Client: What surface of the target does this nanobody cover? The target is a CSD domain-containing protein from Florenciella sp. virus SA2.

Target: MQELYQVKWFSKKKGYGFVEGKDHNEYFVHHTDIQVENGFRYLKQGELIVGVPEKMENDKVKLARIASPMEGGHLMCEVEKLNSHSRRENREEDDI

Starting nanobody: EVQLVESGGGLVQAGGSLRLSCVASGIDTTLVFSAWYRQPPGNERDWVATIFGDWPTYADSVKGRFTVSRDNAKNTLYLQMNSLEPEDTATYYCWDYLYQIWGQGTLVTVSS

Computed backbone of the complex, before any changes:
């Protein structure tokens, strides 16, 4: 069974952040470990995810193969991309 | 089709209270694995609270003021918001992890 993690914070600008496990330990997360096919890879605070803990050189633990907790599900970065598809020029309520 | 519909938003003075509701329709759902998010004007959608079974979690900015709860019989998720501050002004959305869907949102405006 995959364990759940909750995102504590993630910086889109820096491309990394930290998540908390059920053990209340913090796990490093990096955008390159986020399993999405397309688009800008990020996590949102409070988001629930799954992943595989991996030891780093300094005995800290990162989370690899980060994915949605639901089989076949999407991460928030995927969901938000789909919802924000429309271009700004479609404010062609333009007869403003 | 499964839909989430938020309601209960409106204009309220600082220090006031509101209760938001999120009703699931189309197919029976328990909203057992669900969350509230909010999007302040001009900003990203931010996490507010999550409920997983009978276990709620909260963002630090709302802890002690907001309470998330669920009524299984009504397929309804609630967000009780007390001691509202102008910084709580946002469109509030519910999210269901099982179906991976958002509601349309309900606007909360807190005036000073």

Consultant: It covers the target's strand residues L4, Q6 and G46 to L48, loops around Q45, P69, M70 and H74, and helical M76 and V79. Numbering is sequential along each chain, not by an antibody scheme. The structures, and every verdict on how a change affects binding, are computed rather than measured.

Client: With the starting nanobody as the reference, what do F52L and Y97K do?

Consultant: F52 in CDR2 touches target L4, while Y97 in CDR3 lies against target L48 and hydrogen-bonds to its backbone. The mutant scores below the reference and cannot be placed reliably. Lysine probably replaces the tyrosine poorly at this nonpolar spot, though either change could be responsible.

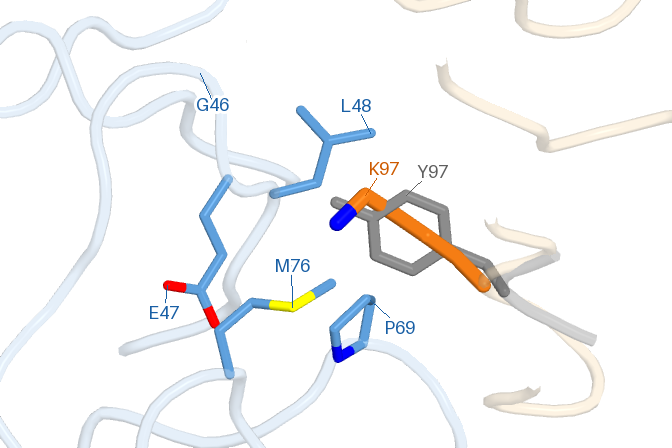
Y97K is overlaid on the earlier pose near target L48 and P69, with the old side chain gray, the new one orange and target residues blue. Each close-up shows one of several predicted models, with close polar atoms joined by dashes; the text follows the consensus of the predictions, so the two can differ.

Client: What about F52Y with T57L?

Consultant: F52 contacts target L4, and T57, also in CDR2, hydrogen-bonds to target Q6. The pair is predicted to be harmless, but is not kept. Y52 still meets target L4, and L57 rests on target Q6 and L48, so added packing may offset the lost bond.

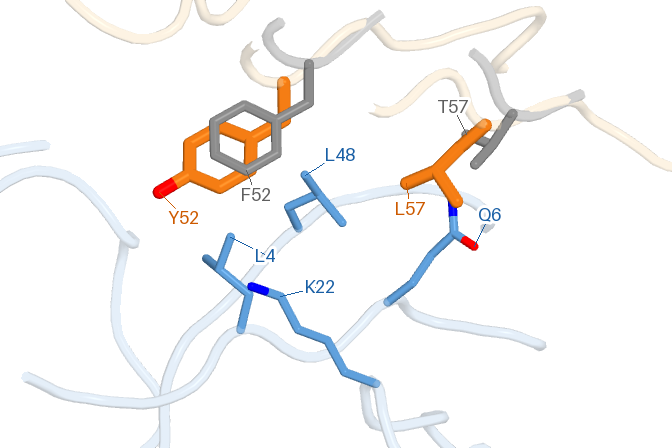
T57L and F52Y are shown with target L4, Q6 and L48.

Client: And T29P?

Consultant: T29 in CDR1 has no lasting target contact. This mutant scores level with the reference, which stays. Proline makes no steady contact either, and the loop seems to tolerate its rigidity.

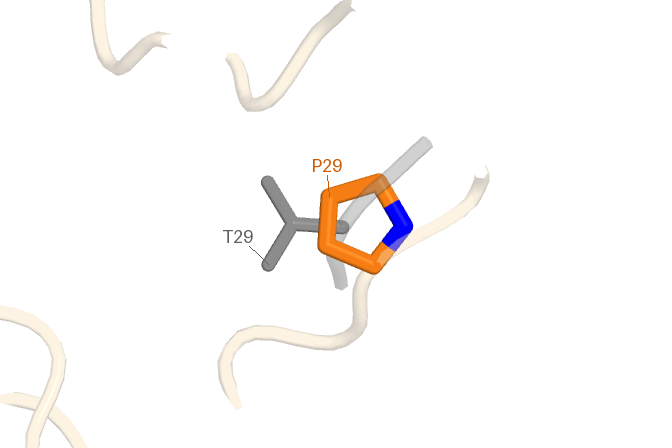
T29P is shown with no target residue close enough to draw.

Client: How do F33L and T50Y fare?

Consultant: F33 in CDR1 sits against target L48, P69 and M70, and T50 in CDR2 also touches that leucine. The mutant underperforms in silico, with no dependable pose. A bulky tyrosine may crowd target L48, but its effect cannot be separated from that of F33L.

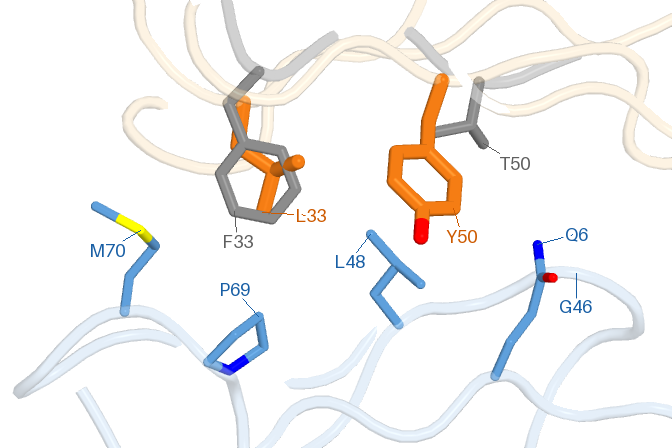
F33L and T50Y appear beside target L48, P69 and M70.

Client: What happens with T57H and Q100N?

Consultant: T57 bonds to target Q6; Q100 in CDR3 touches target G73 and H74 and hydrogen-bonds to the latter's backbone. Together the changes are predicted to diminish binding. The pose is uncertain, so a poor fit of the rigid histidine ring beside target Q6 is only a guess.

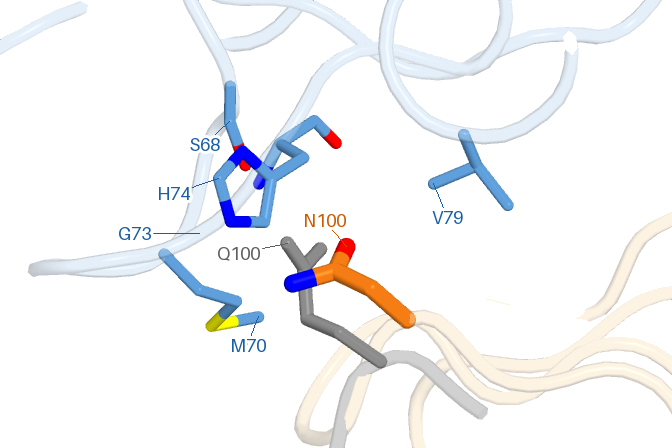
Q100N is shown near target M70, G73 and H74.

Client: What does V32Y do?

Consultant: V32 in CDR1 makes no steady contact with the target. The mutant scores above the reference and replaces it. Y32 has no steady contact either, so the contacts do not explain the gain.

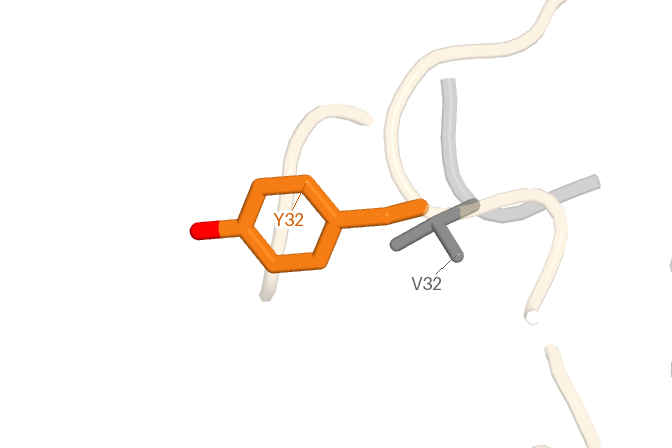
V32Y appears with no target residue near enough to draw.

Client: How about F33T with T57R?

Consultant: In this reference, F33 touches target L4, L48, P69 and M70, and T57 still bonds to target Q6. The combination is predicted to be harmful, and no clear pose emerges. A long, charged arginine may not suit the threonine's place, although F33T could contribute.

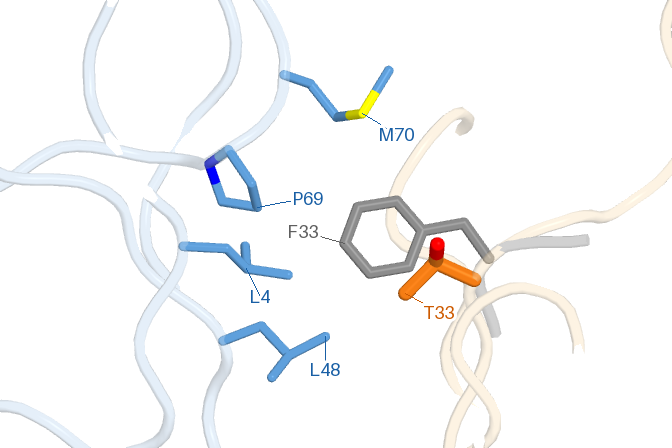
F33T is drawn with target L4, L48, P69 and M70.

Client: And F33P with Y97N?

Consultant: F33 covers that same nonpolar patch, while Y97 touches target L48 and P69 and bonds to the leucine's backbone. This mutant scores below the reference, without a trustworthy pose. Asparagine can form hydrogen bonds but is probably too short to stand in for tyrosine; the pair alone cannot assign blame.

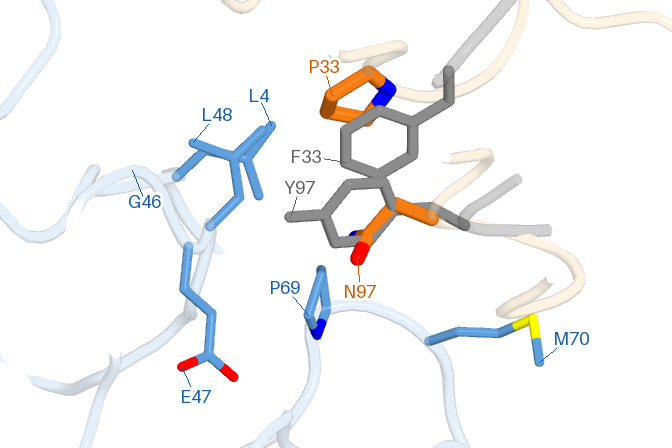
F33P and Y97N are shown near target L48, P69 and M70.

Client: What comes of T50I and Y97A?

Consultant: Both original residues lean on target L48, with Y97 adding its backbone bond and contact with target P69. These changes are predicted to diminish binding sharply. No reliable placement results, plausibly because alanine has neither ring nor hydroxyl, though T50I may share the cost.

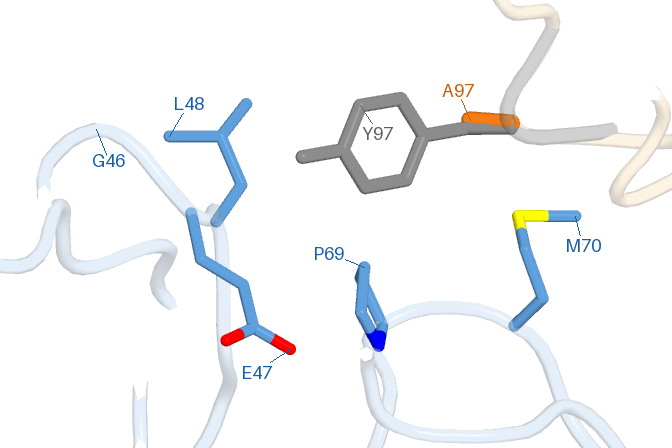
Y97A is overlaid on the earlier pose beside target E47, L48 and P69.

Client: What about Q100E alone?

Consultant: Q100 now touches target G73 and bonds to the backbone of target H74. The score is about unchanged, and the reference stays. E100 keeps both contacts and adds packing and another hydrogen bond to target H74, while binder W95 picks up target V79. Extra polar contact here seems to buy little, perhaps because glutamate must shed water to make it.

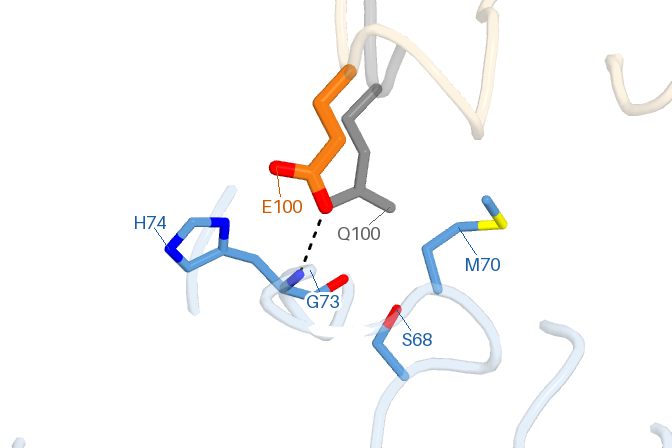
Q100E appears with target M70, G73 and H74.

Client: How do W95I and Y97I do?

Consultant: W95 in CDR3 rests on target M76, and Y97 on target L48 and P69. The mutant underperforms badly in silico and has no convincing pose. Isoleucine is hydrophobic but offers neither a broad ring nor the tyrosine's hydrogen bond, suggesting that nonpolar character is not enough at one or both positions.

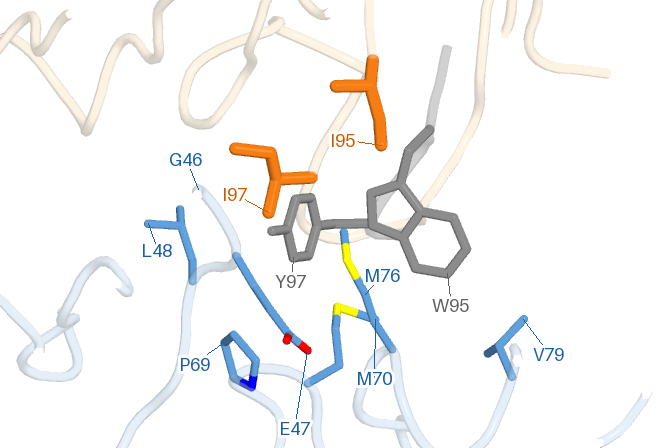
Y97I and W95I are drawn with target L48, P69, M76 and V79.

Client: And F52Q with Y97H?

Consultant: F52 meets target L4, and Y97 bonds to target L48 while touching target P69. This mutant scores far below the reference, its placement unresolved. Histidine may lack the tyrosine's reach, and polar glutamine may be a poor partner for a leucine.

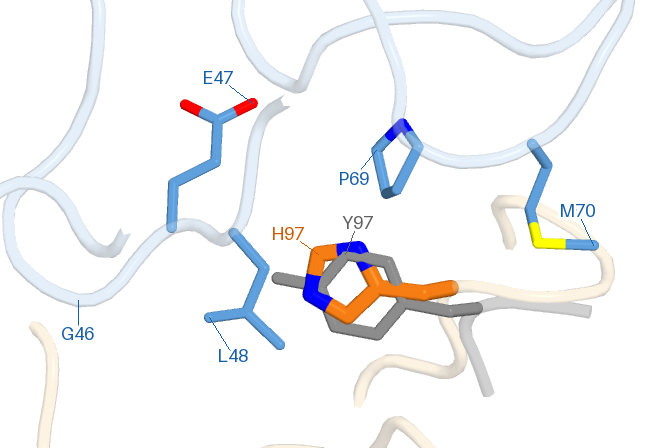
Y97H is shown beside target E47, L48 and P69.

Client: What do W55R and Q100A do?

Consultant: W55 in CDR2 lies against target K22; Q100 touches target G73 and bonds to the backbone of target H74. The pair is predicted to boost binding greatly, and the mutant becomes the reference. R55 has no steady contact, while A100 sits against target H74. Binder framework residue Y37 now touches target K44 and hydrogen-bonds to the backbones of target Q45 and E47. The small alanine may let the framework settle closer, but neither change is tested alone.

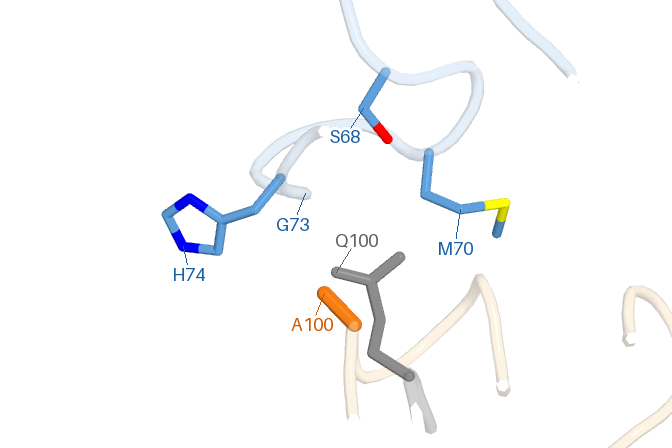
Q100A appears near target M70, G73 and H74.

Client: What about F33P by itself?

Consultant: F33 by now touches only target M70. The change is predicted to be harmless, though it is not carried forward. P33 meets target L48, and binder Y32 takes up target M70. The ring at position 33 looks dispensable here, which points toward Y97N as the earlier problem, albeit in a different background.

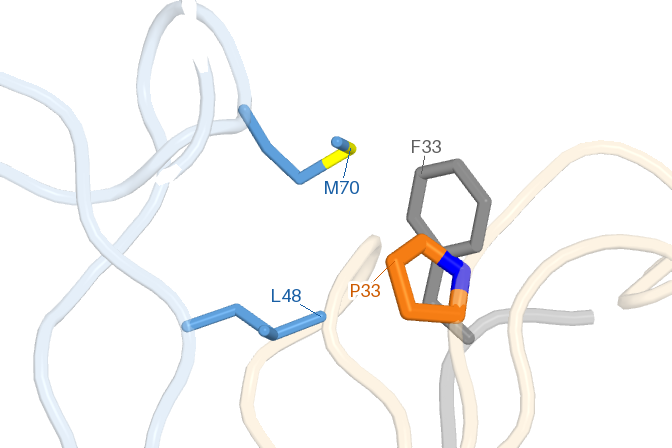
F33P is shown with target L48 and M70.

Client: And F33G with R55W?

Consultant: F33 contacts target M70, and R55 has no stable partner. The mutant outperforms the reference in silico and takes its place. G33 makes no steady contact, the restored W55 lies on target L4, and binder F52 gains target P69 and M70. Binder E44 loses its salt bridges to target K12 and K44, and binder R45 its backbone hydrogen bond to target K44. Glycine may clear room for F52 on the nonpolar patch, though the tryptophan could also account for the gain.

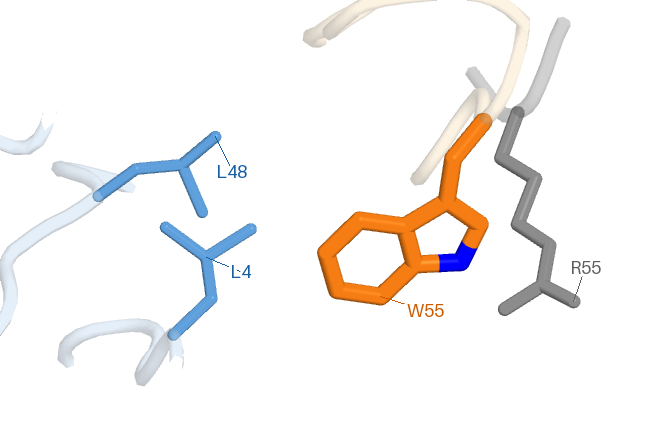
R55W is drawn beside target L4 and L48.

Client: How do L98V and Y99K fare?

Consultant: In CDR3, L98 touches target M70, while Y99 has no lasting contact. The mutant scores on a par with the reference and is not kept. V98 only grazes target M70 and K99 finds no steady partner, suggesting that neither position is very demanding.

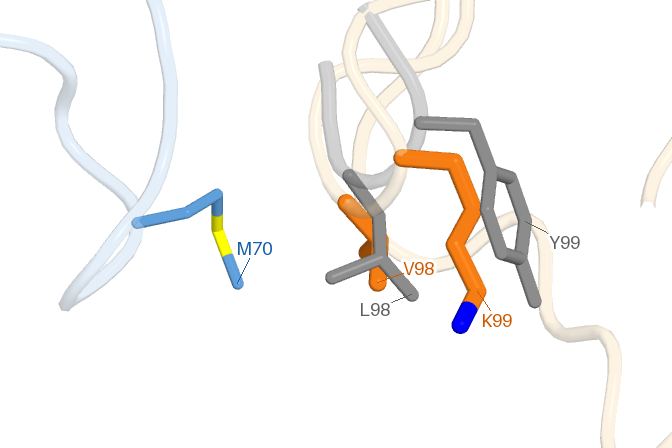
L98V and Y99K are shown with target M70.

Client: Which design is best overall?

Consultant: The one carrying V32Y, F33G and Q100A, with tryptophan back at position 55. It scores far above the start, and its interface is predicted with confidence.

Final nanobody: EVQLVESGGGLVQAGGSLRLSCVASGIDTTLYGSAWYRQPPGNERDWVATIFGDWPTYADSVKGRFTVSRDNAKNTLYLQMNSLEPEDTATYYCWDYLYAIWGQGTLVTVSS

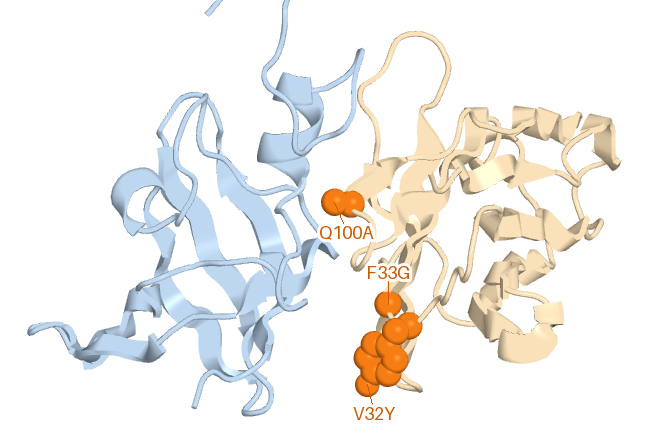
The final complex has the target pale blue and the binder pale orange, with side chains that differ from the start as orange spheres.

Client: So what does this target want from a binder?

Consultant: The predictions favor aromatic side chains on its nonpolar surface, plus hydrogen bonds to its backbone. Binder F52 spans target L4, L48, P69 and M70, flanked by binder Y32 and W55, while W95 covers target M76 and V79. Y97 bonds to the backbone of target L48, and Y37 to that of target Q45 and E47. In the framework, W47 meets target Q6, Q45 and G46, and W102 meets target K44 and M76, though no mutant tests the framework.

They also favor small residues at binder positions 33 and 100, apparently valuing close fit over extra polar contacts. Positions 29, 98 and 99 tolerate the changes tried, as do 52 and 57 when given tyrosine and leucine together. Be wary of nonaromatic residues at 52 or 95, added bulk at 50, and histidine or arginine at 57. Above all, avoid replacing Y97: every mutant lacking it is predicted to bind less well, although each also carries a second change.